# Designing a nanobody against Imm1

The starting design is a nanobody (VHH) modelled against the strands and adjoining loops of immunity protein Imm1 from Rhodobacterales. Every structure and effect described here is a computed prediction, with no binding measurements behind it.

Target sequence: MQVTINGEPHSLTGVKEAERLLAQIEQTDDLEIWASEGDGSSLCALFNRHRGWLMFLRFEGDAGFSSRNPLKEESEGPEEIFVLSNGQVDSYPSSWTMERKIVFDAFLEFVTSGRRPANVDWHDDT

Starting binder, numbered sequentially rather than by an antibody scheme: QVQLVETGGGLVQPGGSLRLSCTASGFTGGFRLATWYRQAPGKQRELVAVINSPAGSTNYTDSVRGRFTISRDNTKNMVYLQMNSLKPEDTAVYYCNVLSRDSWGQGTQVTVSS

Modelled complex:
Amino acid sequence: MQVTINGEPHSLTGVKEAERLLAQIEQTDDLEIWASEGDGSSLCALFNRHRGWLMFLRFEGDAGFSSRNPLKEESEGPEEIFVLSNGQVDSYPSSWTMERKIVFDAFLEFVTSGRRPANVDWHDDT
Amino acid sequence: QVQLVETGGGLVQPGGSLRLSCTASGFTGGFRLATWYRQAPGKQRELVAVINSPAGSTNYTDSVRGRFTISRDNTKNMVYLQMNSLKPEDTAVYYCNVLSRDSWGQGTQVTVSS
């Protein structure tokens, strides 16, 4: 499993290694993390200090699937700001975001199983 | 609610170029996904180009690949479609979509005619 964290590459070969890596970055506010599967699928997680957000791609260039939070109204509060590893700033409705722990757990699920995380509400952008 | 405004359309000769712009309001920051569609008279709206923000990847329908380029300005919430080597079959109203497939602007007319 190929993983990047803020643009830095990691090759993970097991669950223990993945858990250790995620534990090392848990306290970092701004994260862009990617995991890529050999079948061409990938998962992106973005984090800021408060929230996280997920995107699943079936293949390179896919419009993909993005997370939604059915427990939040679309107009609740200000949008969440995510800073990407290249300095790009993205702003998403807070209704697309979840607690950071939920996003870390989903990312770990993809890294260990290779399947799109099941405990996420996905919006089909394709 | 997001509001979209497409600009930059016009009348151009075959082989000409145009640059379309899409301005989104109702939020701040960049776009997760931006797409350009077009609709010619009597035809269904078709996908033209996609740009995925976190991935930075693009995709195009085959009829425009190599001639059109989708891009975004990371600082201005702007999405662009550079259209080169225009052909009469590119004549259509062009629409952008940046957050939801249900949010459409008025579009901008592109007419390629000699």

In CDR1, G30 pairs backbone to backbone with target V89, while R32 lies on target W53, M55 and Y92 and forms a salt bridge with D125. In CDR2, S53 hydrogen-bonds to target Q88 and D90, P54 rests on target W53 and M55, and A55 meets target W34. CDR3 places L99 against target W96.

Each trial changes the incumbent, the best design so far, and is judged against it.

## 1. R101→N

Binder R101, in CDR3, has no lasting contact with the target. Asparagine is predicted to be tolerated, and the incumbent stays. N101 is similarly unengaged, although binder L99 picks up target D125. The charge seems dispensable in this pose.

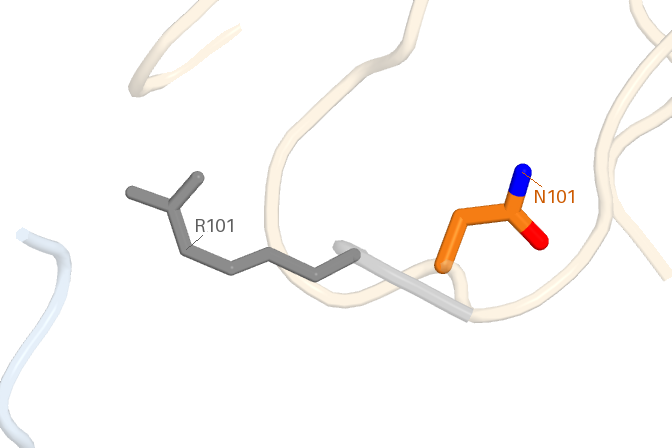
R101→N with the old binder laid onto the new pose, the old side chain gray and the new orange; target residues, blue in close-ups, are too distant to appear. Only one of the repeated predictions is pictured each time, with dashes for its possible hydrogen bonds; the discussion ignores those that don't recur across predictions.

## 2. R32→Y

Besides its packing and salt bridge, binder R32 hydrogen-bonds to the backbone of target A63. Tyrosine leaves predicted affinity about level and is not adopted. The ring covers target W53, M55, S66, Y92 and W96, with hydrogen bonds to S66 and D125. Broader packing may roughly offset the lost ion pair.

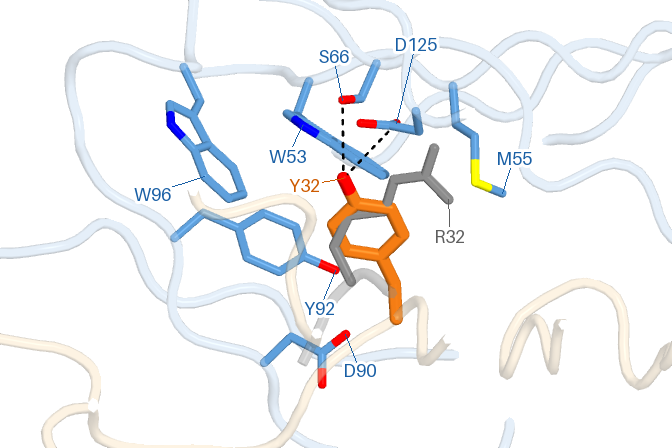
R32→Y among target W53, M55, S66, Y92, W96 and D125.

## 3. P54→L

Binder P54, in CDR2, sits on target W53 and M55. Leucine is expected to enhance affinity, and this design becomes the incumbent. L54 keeps both partners and reaches target E32, W34, C44, L46 and L84. Filling this largely hydrophobic pocket probably outweighs the hydrogen bonds that binder S53 loses to target Q88 and D90.

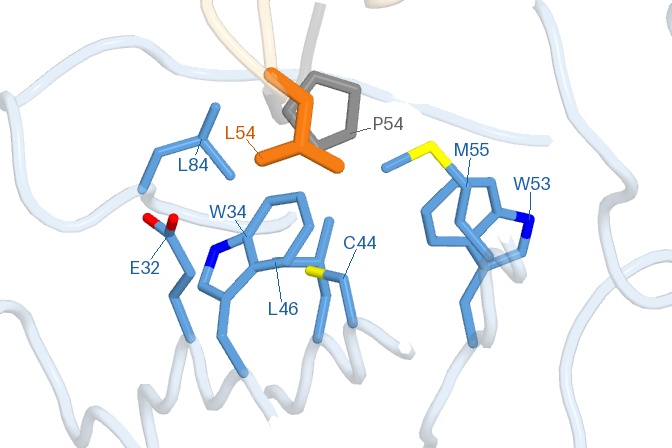
P54→L with target E32, W34, C44, L46, W53, M55 and L84.

## 4. S57→G

Binder S57, in CDR2, only grazes target G61. The change brings a large predicted loss and is dropped. Glycine grazes the same residue, but binder L54 loses target E32, C44 and L46. A more flexible loop may seat the leucine less deeply.

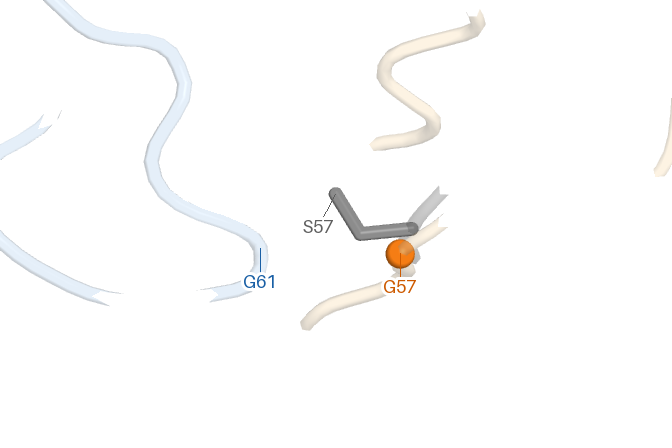
S57→G beside target G61.

## 5. R101→S

Binder R101 still lacks a steady partner. With serine, expected affinity is essentially unchanged, so the incumbent stands. S101 finds no partner either, echoing the asparagine result. Binder L54 slips off target E32, apparently at little cost.

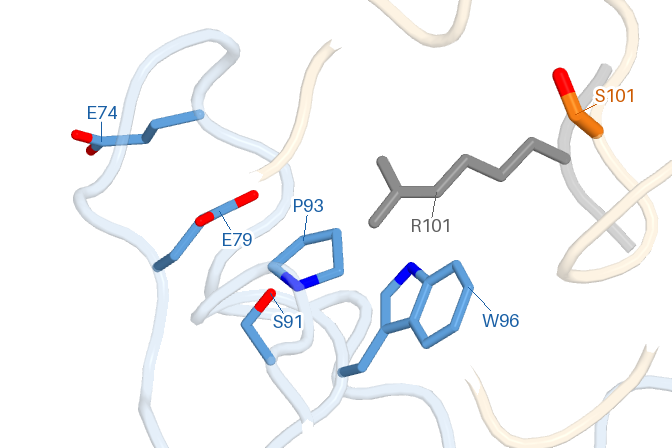
R101→S near target E74, E79, S91, P93 and W96.

## 6. A55→Y/N59→L

In CDR2, A55 brushes target W34 and L57, and N59 lies against target G61. The pair is predicted to be severely damaging and is discarded. No reliable pose emerges, so new contacts cannot be read. Tyrosine may be too bulky for its slot, but the effect of leucine cannot be separated out.

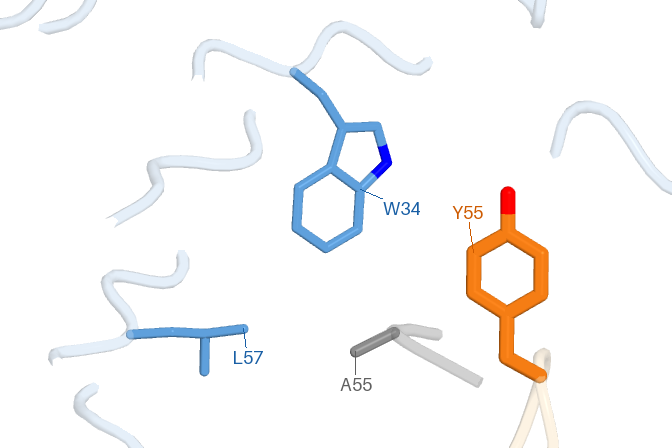
A55→Y near target W34 and L57, with the variant laid onto the earlier design's pose.

## 7. R32→Y/N52→V

Binder R32 engages target W53, M55, A63 and D125, while N52 in CDR2 skims target M55, L57, D62 and A63. Together the changes are expected to reduce affinity, and neither is kept. Y32 makes much the same contacts as in trial 2, and V52 leans on target M55. Because tyrosine alone was neutral on the starting design, suspicion falls on valine, whose branching may suit this loop poorly, though it is not tested alone.

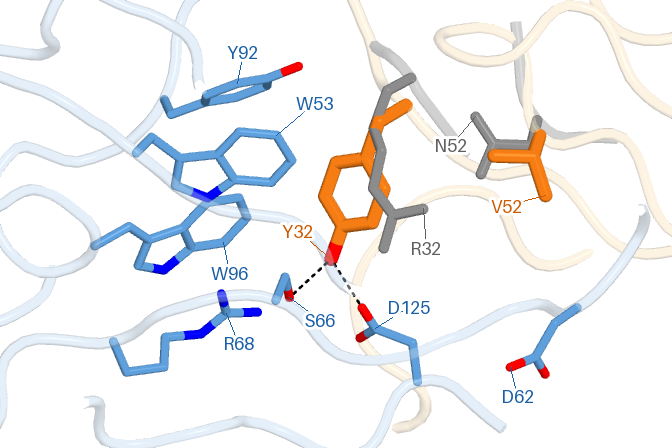
R32→Y/N52→V with target W53, D62, S66, Y92, W96 and D125.

## 8. L54→D/N59→S

Binder L54 occupies the pocket around target W34, W53 and M55, and N59 touches target G61. A large predicted loss follows, leaving the incumbent in place. The variant cannot be positioned with confidence. Burying a carboxylate among hydrophobic residues and near target E32 is a plausible cause, although serine may contribute.

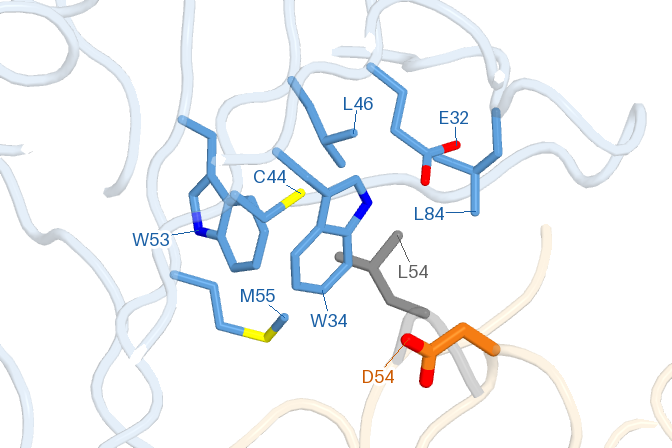
L54→D amid target E32, W34, L46, W53 and M55, with the variant laid onto the earlier design's pose.

## 9. L54→E

Here the pocket leucine alone is replaced. Glutamate is predicted to be damaging and is not retained. The nanobody takes a different pose in which E54 has no stable target contact. The pocket probably cannot repay the cost of stripping water from a charged group.

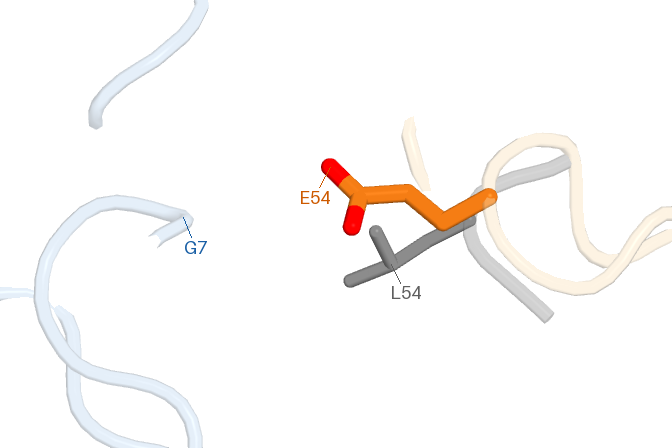
L54→E near target G7, with the old binder laid onto the new pose.

## 10. V50→A/L54→I

Binder V50, in CDR2, contacts target A63, and L54 fills its pocket. These changes are expected to reduce affinity sharply, and the incumbent holds. The pose shifts, with A50 meeting target G61 and I54 retaining only target W34. Isoleucine branches closer to the backbone and may fit poorly, or the smaller alanine may remove support; the trial cannot distinguish these.

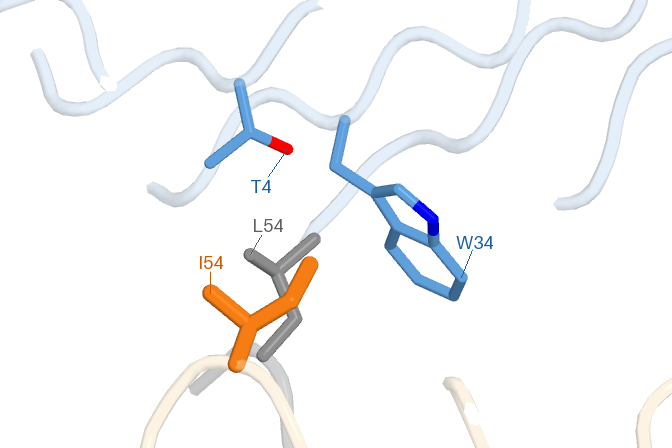
L54→I near target T4 and W34, with the old binder laid onto the new pose.

## 11. R32→Y/S53→T

Binder R32 retains its packing on target W53 and M55 and its bonds to A63 and D125, whereas binder S53 hardly reaches target Q88. The result is a predicted gain, and both changes enter the incumbent. Y32 lies on target W53, M55 and Y92 without the arginine's polar bonds. T53 hydrogen-bonds to target Q88 and, through its backbone, to N86. Threonine may hold its hydroxyl in place more firmly than serine, but the gain belongs to the pair.

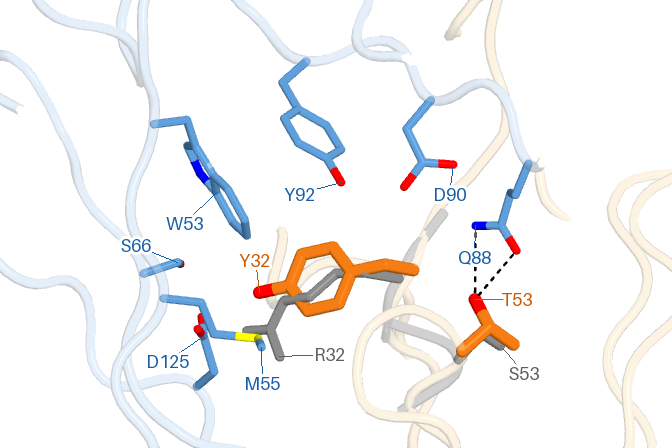
R32→Y/S53→T with target W53, M55, Q88, Y92 and D125.

## 12. N52→G

Binder N52 makes only glancing contact with target M55, L57 and D62. Glycine is predicted to be highly damaging and is rejected. No dependable pose is found. Such light contacts do not explain the loss; asparagine may instead shape the loop carrying L54, which would also fit the valine result.

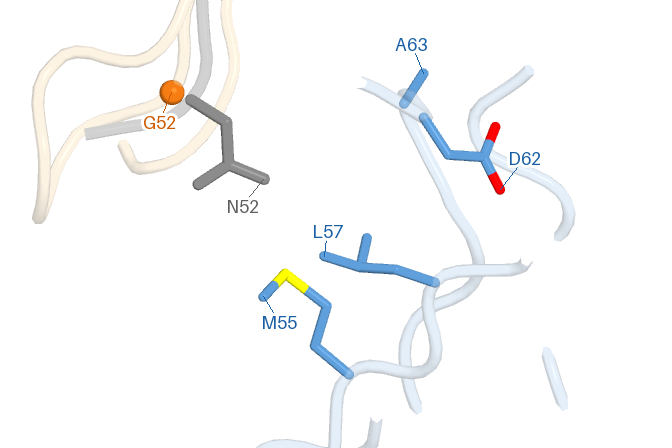
N52→G near target M55, L57, D62 and A63, with the variant laid onto the earlier design's pose.

## 13. S100→A

Binder S100, in CDR3, rests against target D125 and hydrogen-bonds to it. Alanine is predicted to be advantageous and is carried forward. A100 keeps the packing without the bond, so the contacts offer no clear explanation. Perhaps that bond does not repay the cost of desolvating the hydroxyl.

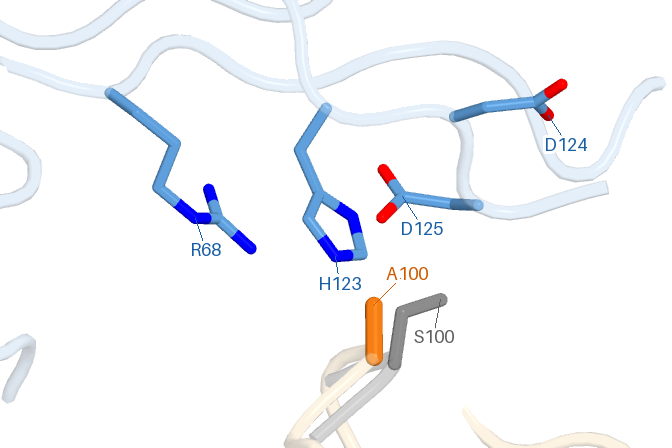
S100→A near target R68, H123, D124 and D125.

## 14. A55→L

Binder A55 sits against target W34. Leucine gives a large predicted loss, so alanine remains. L55 adds target L57, but neighbouring binder L54 loses target E32, C44 and L46. The extra bulk likely levers L54 partly out of its pocket, consistent with the tyrosine variant in trial 6.

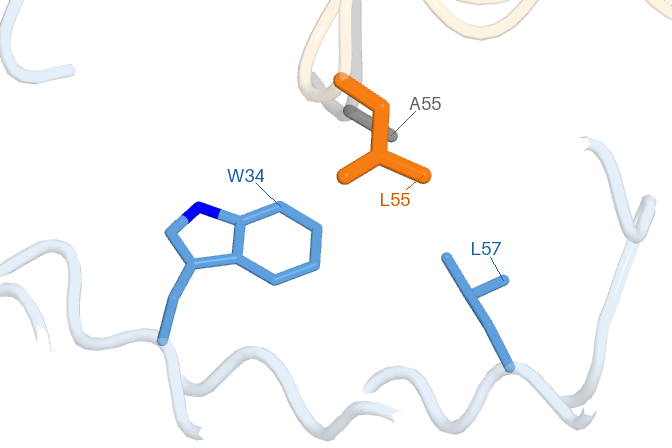
A55→L beside target W34 and L57.

## 15. S57→I/N59→D

Binder S57 is barely in reach of target G61, while binder N59 rests on that glycine and hydrogen-bonds to its backbone. The combination is expected to reduce affinity greatly and is set aside. Both new residues contact G61, but the hydrogen bond disappears. Aspartate lacks asparagine's donor group and brings negative charge toward target E60 and D62. That may explain the loss, though isoleucine could also disturb the loop.

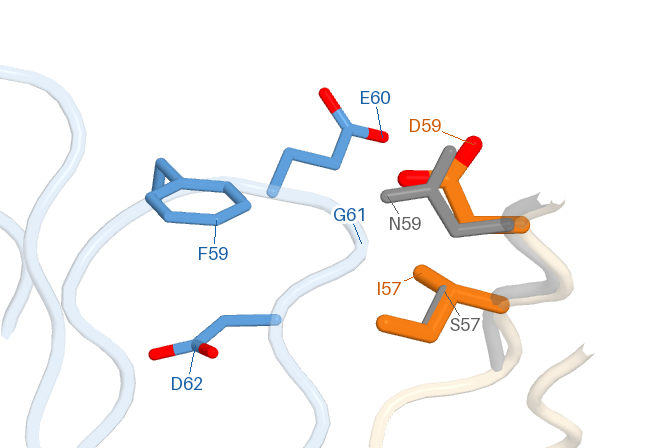
S57→I/N59→D along target F59, E60, G61 and D62.

## 16. Y32→F/L99→F

Binder Y32 covers target W53, M55 and Y92, and L99 in CDR3 contacts target Y92 and W96. This pair is predicted to be very damaging, and the incumbent is unchanged. F32 keeps the tyrosine's partners, while F99 loses target Y92; a new hydrogen bond from binder R72 to target Q88 evidently does not compensate. A rigid ring may fit position 99 poorly, but the missing hydroxyl at 32 could matter too.

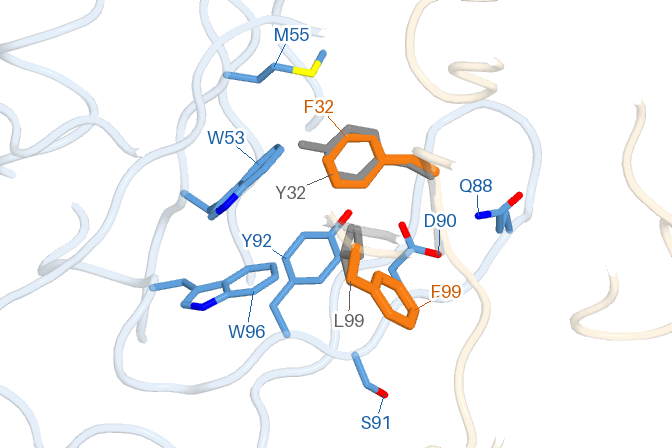
Y32→F/L99→F with target W53, M55, Y92 and W96.

## What the predictions favor against Imm1

The best design comes from trial 13 and carries R32→Y/S53→T/P54→L/S100→A. It shows a large predicted gain over the start, with a confidently modelled interface.

Final binder: QVQLVETGGGLVQPGGSLRLSCTASGFTGGFYLATWYRQAPGKQRELVAVINTLAGSTNYTDSVRGRFTISRDNTKNMVYLQMNSLKPEDTAVYYCNVLARDSWGQGTQVTVSS

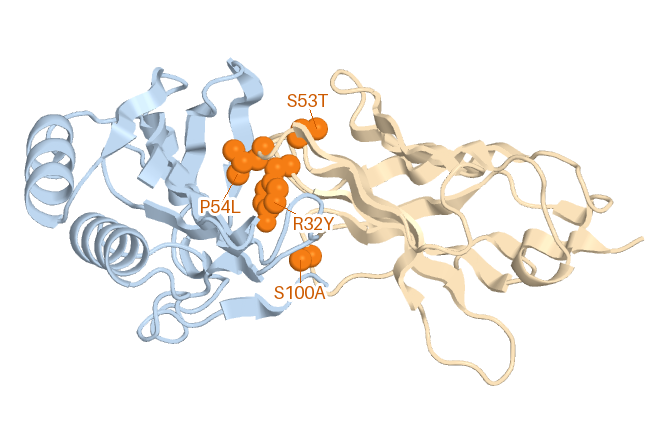
The whole final complex, with the target pale blue, the binder pale orange and side chains that differ from the start as orange spheres.

The predictions favor leucine at binder position 54 as the anchor, in the pocket lined by target W34, C44, L46, W53, M55 and L84. Around it they favor a small alanine at 55, asparagine at 52 and serine at 57, which seem to keep the anchor seated, and asparagine at 59 to bond with the backbone of target G61.

On the neighbouring aromatic surface, binder Y32 and L99 share target Y92. The tyrosine is favored together with T53, whose hydroxyl suits target Q88, and binder G30 keeps its backbone pairing with target V89. Alanine is preferred to serine at binder position 100. Position 101 tolerates small polar residues in earlier designs, although in the final model R101 forms a salt bridge with target E79.

The changes to avoid, on these predictions, are acidic residues at binder position 54, bulk at 55 and glycine at 52 or 57, even where the original side chain seems to touch very little.